# Design review: a minibinder for the copper chaperone PCu(A)C

The starting design was a helical minibinder of 92 residues, set against the bacterial copper chaperone PCu(A)C.

Target sequence: MLILFWLKNESKTSNFKISLLKKLLIIFFFISCSKKEGIEITNAYGRIGIKGGTSAVFMKIRNYGQIDTLYEVHCDCSEISEIHQTFKEGDKLGMKKVDFIEIKDNFELKPLSYHIMLINLKKDLNENDTIKIELKFKKNGEKLIKIPIKRL

Starting binder sequence: EEEEEEEEEKRRLRIRAKLLMIFDFLQQGEISYEQAKSILQANGLSSLEPAVHKANQYYKQEKKGKKTGKNIDISRFVDKLAEEYFEEQEEQ

Backbone model:
């Protein structure tokens, strides 16, 4: 009687532990695979520069939510912070200041496209320094990020 | 007047910024020398094409033969070029 009860209890406990472990793995799987929210910024970096000169900031922006607008950028490291676009007109490349960027799902700030210009640097930006960039989005609000300064 | 001086200073700073970006793109290989010339032309900076050519030749030589910590200080190079450009424009 007690041996049979013990075997049933042990088997039931073993199956319960396996079922609970599988349930925990499934929950962990869902948590690990859950949809990211808001704005995610990756691969962000700035260029070296000297006081009074210019730097540029590049990054990858992922928007997991509703379409948003990046409308303002700021760094205490420069007198002027602006969003610029490199564009092609026929066989020529041009550059202009733009007022905003619409962020639908993926957007990359890169040398031959959109980038952040830091104009009239207040100090030298040397390799491996870090700077803080403030990004203002209409829906997601302000994002303050720390980025490394790179030579390349 | 004071407002005009501030706008002219901002214009000069933006031209310097464009030059720095062009040289940086060229050094990185993100644009070709021909693309750099096109950007200079589109911005009224064609007189600086010889300087971009010289910088391009320097970058090619550095990639071929030297792995040194000695790099051109591009910011100072561009600042010098920008000042020479603005002085020439004022004389004309």
């Amino acid at each position: 009687m007690l041996i049979l009860f013990w075997l049933k209890n042990e088997s039931k406990t073993s199956n319960f532990k396996i079922s609970l472990l599988k349930k925990l793995l499934i929950i962990f799987f869902f948590i690990s695979c859950s949809k990211k929210e808001g704005i995610e910024i990756t691969n962000a970096y700035g260029r070296i520069g000297i006081k009074g000169g210019t730097s540029a900031v590049f990054m990858k922006i992922r928007n997991y939510g509703q379409i948003d607008t990046l409308y303002e950028v700021h760094c205490d490291c420069s007198e002027i912070s602006e969003i610029h676009q490199t564009f092609k007109e026929g066989d020529k490349l041009g550059m202009k200041k733009v007022d905003f960027i619409e962020i639908k799902d993926n957007f990359e700030l890169k040398p031959l496209s959109y980038h952040i210009m830091l104009i009239n640097l207040k100090k030298d930006l040397n390799e491996n320094d870090t700077i803080k960039i403030e990004l203002k989005f209409k829906k997601n609000g302000e994002k303050l990020i720390k980025i490394p300064i790179k030579r390349l | 007047e004071e407002e005009e001086e501030e706008e002219e200073e901002k214009r000069r700073l933006r031209i310097r910024a464009k030059l720095l970006m062009i040289f940086d793109f060229l050094q990185q290989g993100e644009i070709s020398y021909e693309q750099a010339k096109s950007i200079l032309q589109a911005n009224g900076l064609s007189s600086l094409e010889p300087a971009v050519h010289k910088a391009n030749q320097y970058y090619k030589q550095e990639k071929k033969g030297k792995k040194t910590g000695k790099n051109i200080d591009i910011s100072r190079f561009v600042d010098k070029l920008a000042e020479e450009y603005f002085e020439e424009q004022e004389e004309q």

Binding was never measured; every structure and effect described here came from a structure prediction model.

The binder's helix 1 lay across the target's strands. At its middle, A17 met target T54 and I119, and M21 sat among target A56, F58, M95, H115 and M117. Salt bridges flanked this largely nonpolar center, joining binder R14 to target E82 and binder D24 to target R47. Helix 2 rested on target K92 and L93, and helix 4 reached target I50.

Each mutant was made from the baseline, the best design up to that point, and compared with it.

## The flanks of the central patch

L13F+E30K+D79Y changed three separate parts of the binder: L13 lay against target N120, E30 rested on target P111, and D79 only grazed target I50. With these mutations, the binder was predicted to grip the target more loosely than the baseline did. The model could not place it reliably, so there were no new contacts to read and no way to apportion the loss.

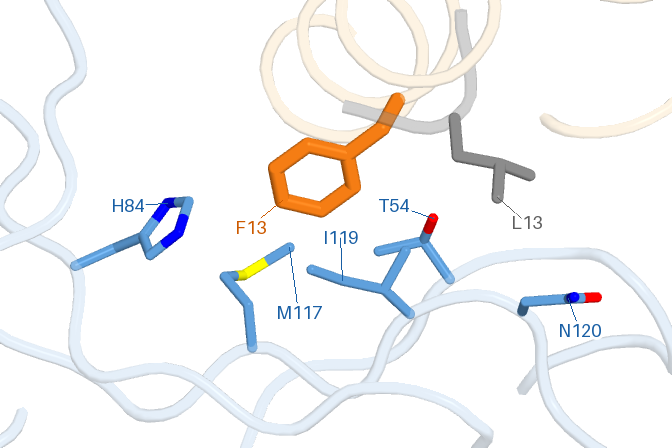
Binder mutation L13F, with the old side chain in gray, the new one in orange, and target T54, H84, M117, I119 and N120 in blue. Each close-up shows one of several predicted models, with close polar atoms joined by dashes; the text goes by what most predictions agree on, which may be fewer bonds.

R14V replaced the binder arginine that leaned on target E82 and paired with its charge. Predicted binding dropped. No dependable pose emerged. A short, branched valine probably could not reach E82, and valine is also less comfortable in a helix than arginine.

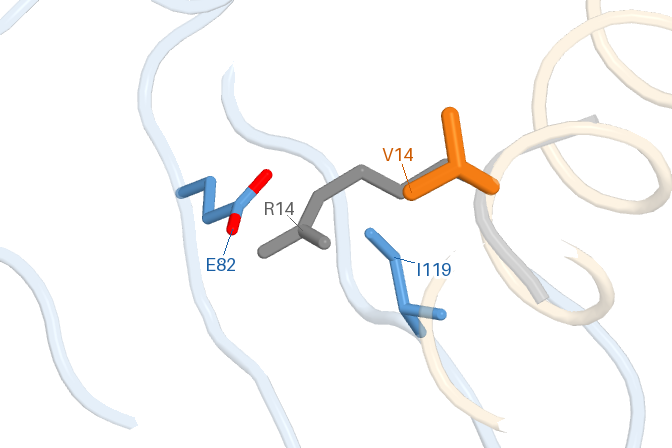
Binder mutation R14V, laid onto the earlier design's pose, beside target E82 and I119.

In L13N+R16L+Q35L, the outgoing L13 had touched target N120, R16 had hydrogen-bonded to the backbone of target G52, and Q35 had rested on target L93. The computed result was a regression from the baseline. The binder's placement became uncertain, leaving the cause unresolved.

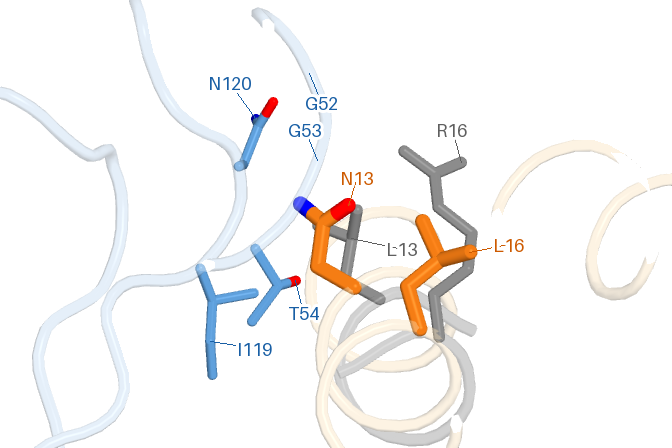
Binder mutations L13N and R16L near target G52, G53, T54, I119 and N120.

R16Y+Q35W+S38V revisited binder R16 and Q35, the partners of target G52 and L93. It also replaced S38, which touched target K92 and hydrogen-bonded to the L93 backbone. This combination tended to worsen binding in the model, which found no trustworthy pose. Added bulk or lost hydrogen bonds could have contributed, but the three effects were inseparable.

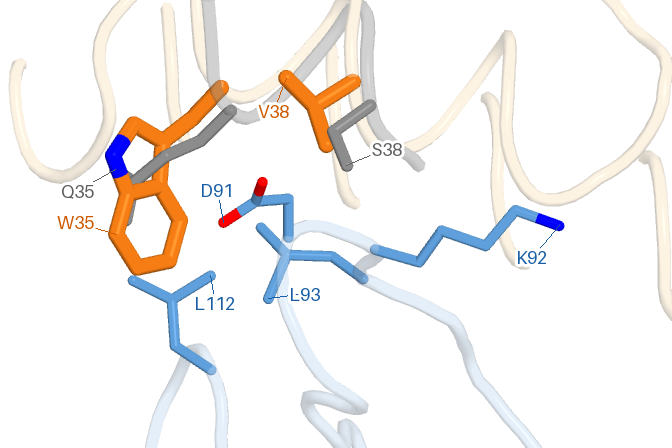
Binder mutations S38V and Q35W with target D91, K92, L93 and L112.

Q28D+I39L+R76L altered Q28 beside target R47, I39 on target L93, and R76, which just brushed target I50. Once these were in place, the binder was expected to hold the target less tightly than the baseline. Again it had no reliable placement, so nothing showed whether the new aspartate could pair with R47. The starting design remained the baseline.

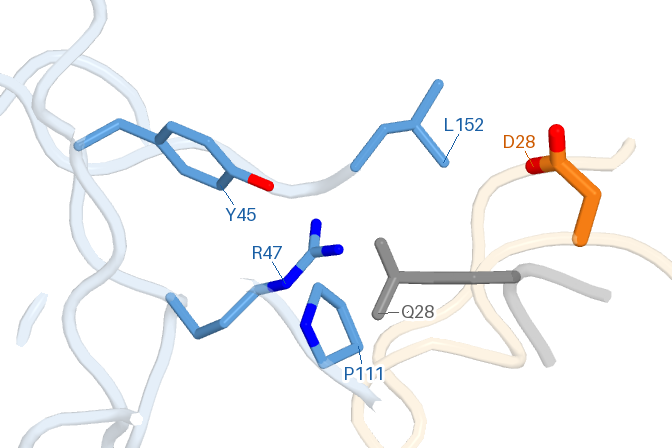
Binder mutation Q28D, laid onto the earlier design's pose, with target Y45, R47, P111 and L152.

## Helix 1 across the strands

L20F exchanged a binder leucine lying over target G53 and T54 for an aromatic residue. Modelled binding rose. F20 lay against target T54 and S55, while binder R16 lost its hydrogen bond to G52 and binder A17 lost touch with T54. The broad ring plausibly covered this stretch of small target residues well enough to outweigh those losses. L20F entered the baseline.

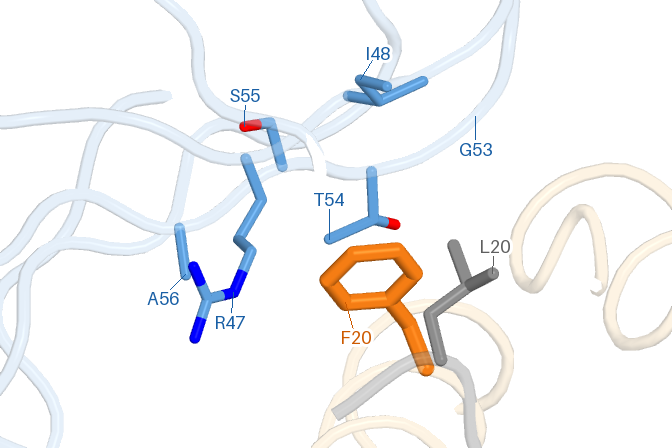
Binder mutation L20F among target R47, I48, G53, T54, S55 and A56.

A17L enlarged the binder alanine that now touched only target I119. The prediction was a large regression from the baseline. The complex no longer had a credible pose, suggesting that the helix passed too close to the target here to accommodate leucine. Alanine stayed.

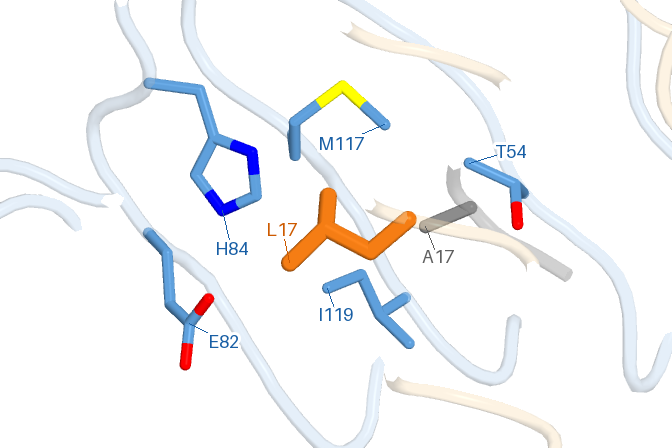
Binder mutation A17L, laid onto the earlier design's pose, facing target T54, E82, H84, M117 and I119.

E9R reversed the charge of a binder residue that had no lasting contact with the target. This mutation tended to improve computed binding. R9 formed a salt bridge with target E79, and offering a positive charge to that acid was the likely benefit. Binder K10 gained target I80 and A17 regained T54, although binder E6 came near the like charge of E79, F20 lost S55, and M21 lost H115. E9R was carried forward.

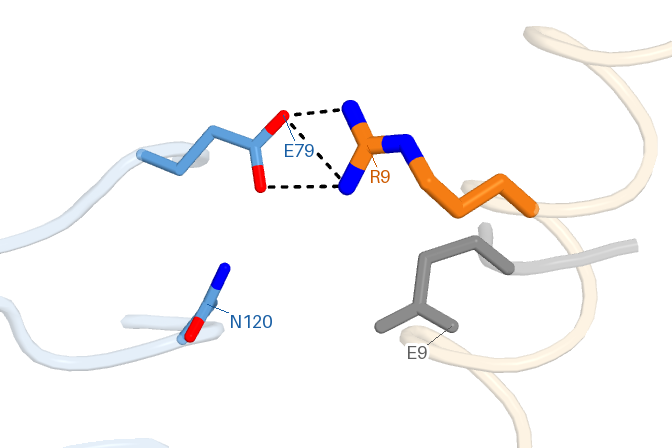
Binder mutation E9R with target E79 and N120.

## Around target M95 and the binder's helix 2

F25Y+A42H+D79M replaced F25, which sat on target M95 and P111; A42, which skimmed target L93 and G94; and D79, which by then had no consistent partner. With all three made, the binder was predicted to grip more tightly than the baseline.

Y25 kept the old ring contacts, added target T86 and L112, and hydrogen-bonded to T86 and the L112 backbone. H42 reached target F87 and G94, and M79 settled against target I50 and G52. Tyrosine seemed suited to a nonpolar site with polar groups at its rim, but any of the three mutations could have supplied the gain. All joined the baseline.

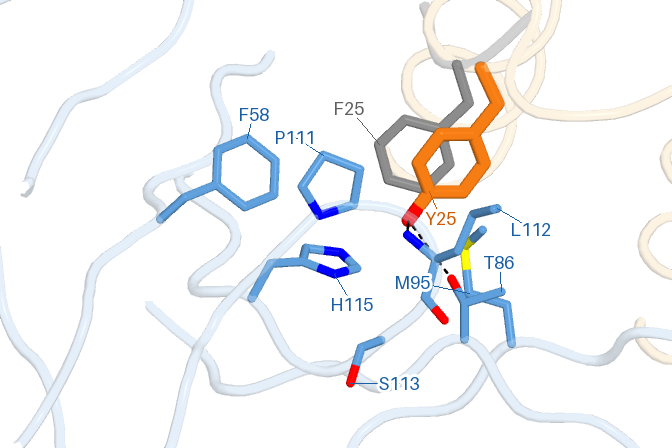
Binder mutation F25Y among target F58, T86, M95, P111, L112, S113 and H115.

M21V+Y25V+S38W shortened two binder side chains and enlarged another. M21 had touched target A56, M95, H115 and M117; Y25 had engaged target T86, M95, P111 and L112; and S38 had met target K92 and L93. Predicted binding fell sharply.

V21 no longer reached A56, V25 kept only P111, and W38 kept only K92. The hydrogen bonds from positions 25 and 38 vanished, as did a backbone bond between binder I39 and target L93. An underfilled center was a reasonable explanation, though the tryptophan might also have disturbed helix 2. The mutant was set aside.

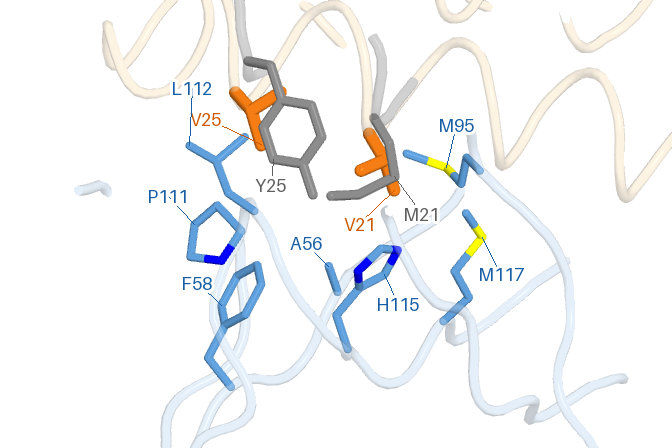
Binder mutations M21V and Y25V against target A56, F58, M95, P111, L112, H115 and M117.

H42D put an acid in place of the binder histidine resting on target F87 and G94. The model registered essentially no change from the baseline. D42 made only glancing contact with target L93, and binder S38 lost its hold on that residue while binder I31 picked it up. The histidine's contacts therefore appeared dispensable, although H42 was retained.

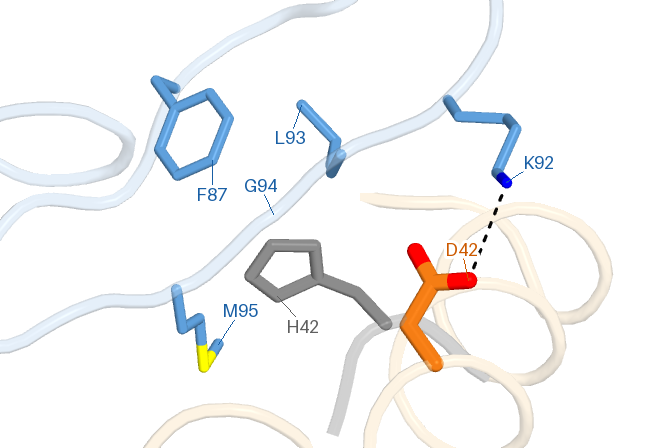
Binder mutation H42D near target F87, K92, L93, G94 and M95.

## The binder's loops and the N120 edge

L13I+I31F+K70R changed L13, which lay on target N120, and two loop residues: I31, scarcely touching target L93 and L112, and K70, which had no stable contact. Together they worsened predicted binding considerably.

I13 met target I119 instead of N120, F31 rested on target L112, and R70 remained free. Along helix 1, binder K10, R14 and A17 lost their packing against target I80, E82 and M117, respectively. The branched isoleucine may have nudged the helix, but the larger F31 could also have been responsible. None was kept.

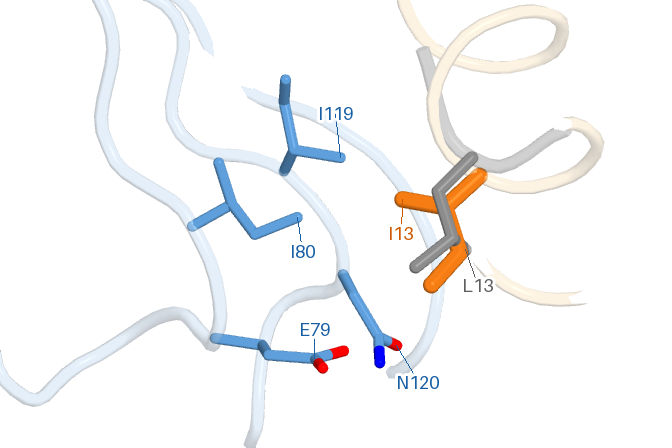
Binder mutation L13I with target E79, I80, I119 and N120.

G69Y added a ring at a binder loop glycine that grazed target R151. With it, the binder was expected to hold on about as tightly as the baseline. Y69 still only grazed R151, so the extra bulk apparently found no useful surface. Contacts elsewhere shifted in both directions, and the baseline kept its glycine.

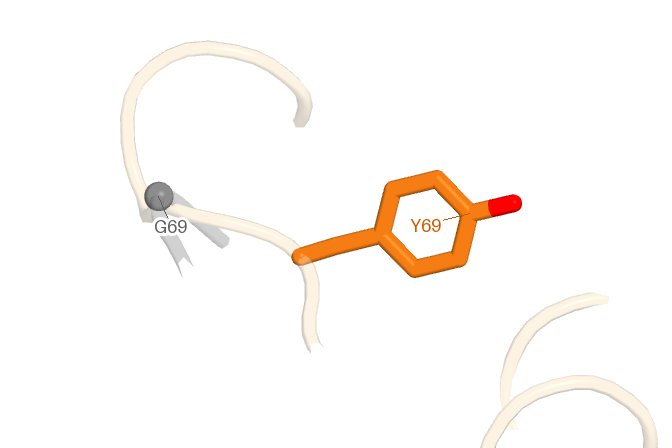
Binder mutation G69Y, with the old binder laid onto the new pose and no target residue close enough to draw.

## The E82, R47 and I119 surfaces, and helix 3

R14Y+D24M+R76K replaced both original salt-bridging residues, R14 opposite target E82 and D24 opposite target R47, along with R76 at the fringe of target I50. Computed binding rose.

Y14 hydrogen-bonded to E82 and spread over target I80, H84 and I119. M24 lay against target R47 and F58, while K76 stayed marginal. Broader packing probably compensated for the lost charge pairs. Read beside R14V, this suggested that position 14 needed reach and perhaps a polar tip more than a charge, although tyrosine was never tested alone. The triple mutant became the baseline.

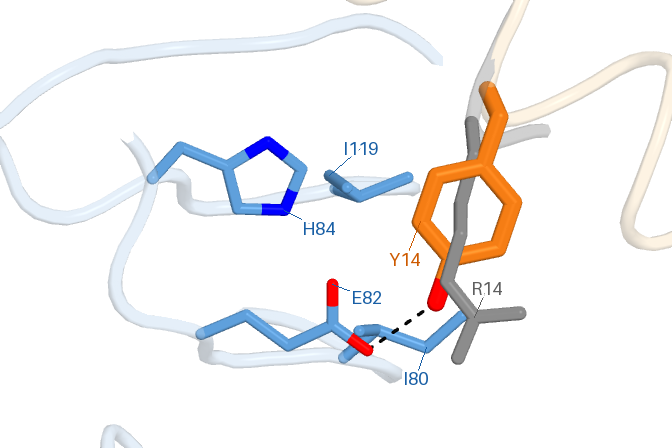
Binder mutation R14Y against target I80, E82, H84 and I119.

Y59L altered a tyrosine in the binder's helix 3 that had no persistent target contact. The prediction came out about level with the baseline. L59 likewise stayed clear of the target, as would be expected of a position outside the interface, and the mutation was not adopted.

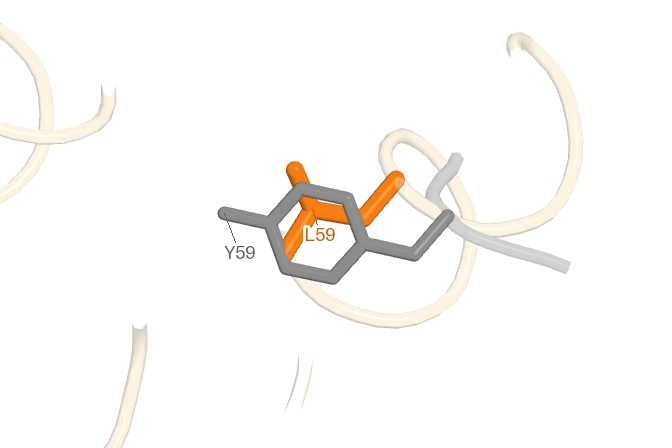
Binder mutation Y59L, with no target residue near enough to be shown.

A17W placed the largest side chain where the binder's alanine touched target I119. It made modelled binding far worse. W17 reached target T54, H84, M95, M117 and I119, but its neighbors lost ground: binder Y14 parted from H84, M21 from A56, and Y25 from M95. Together with A17L, this implied that bulk at position 17 kept the helix from seating, even when the new residue made contacts of its own. Alanine was retained.

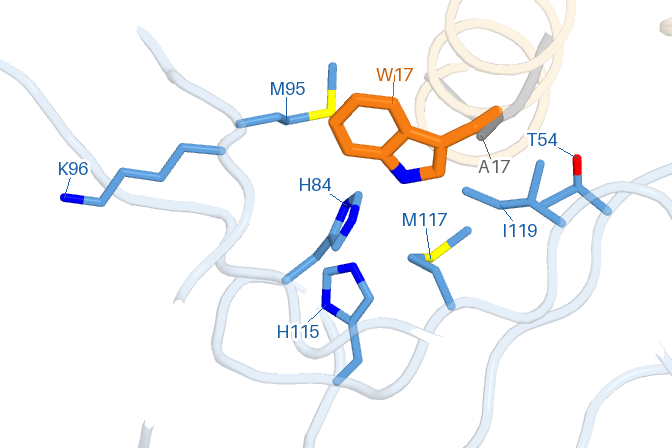
Binder mutation A17W among target T54, H84, M95, K96, H115, M117 and I119.

## The interface as a whole

The best design was E9R+R14Y+L20F+D24M+F25Y+A42H+R76K+D79M. It was predicted to bind far better than the starting design, with a confidently modelled interface.

Final binder sequence: EEEEEEEERKRRLYIRAKLFMIFMYLQQGEISYEQAKSILQHNGLSSLEPAVHKANQYYKQEKKGKKTGKNIDISKFVMKLAEEYFEEQEEQ

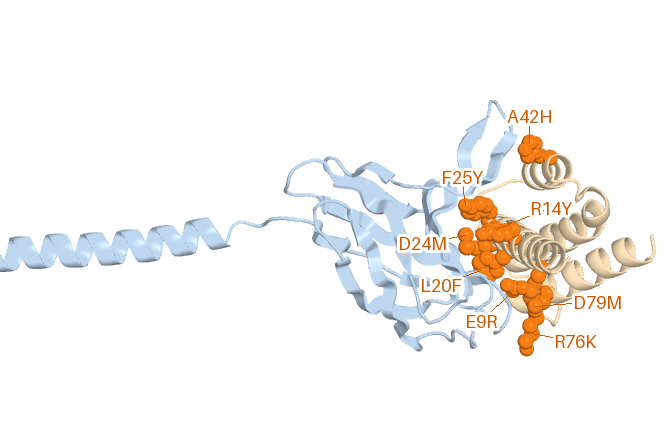
The whole final complex, with the target in pale blue, the binder in pale orange, and side chains that differ from the start as orange spheres.

The predictions favored a helix seated closely on the target's strands, with a small alanine at binder position 17 and larger side chains around it. Single mutations supported an aromatic ring at position 20, over target T54 and S55, and a positive charge at position 9, opposite target E79.

Combined mutations gave less direct support for tyrosines at binder positions 14 and 25, where they could both pack and hydrogen-bond, to target E82 and T86 respectively. They also pointed to long, flexible nonpolar side chains: binder M21 among target A56, M95, H115 and M117, M24 against target R47 and F58, and M79 by target I50. The original salt bridges appeared replaceable when packing took their place, and the changes tried at binder positions 42, 59 and 69 mattered little.

The predictions argued most clearly against bulk at binder position 17, and also against valine at 14. Shortening positions 21 and 25, or replacing L13, Q35 or S38, accompanied weaker predicted binding whenever tried, though always alongside other mutations.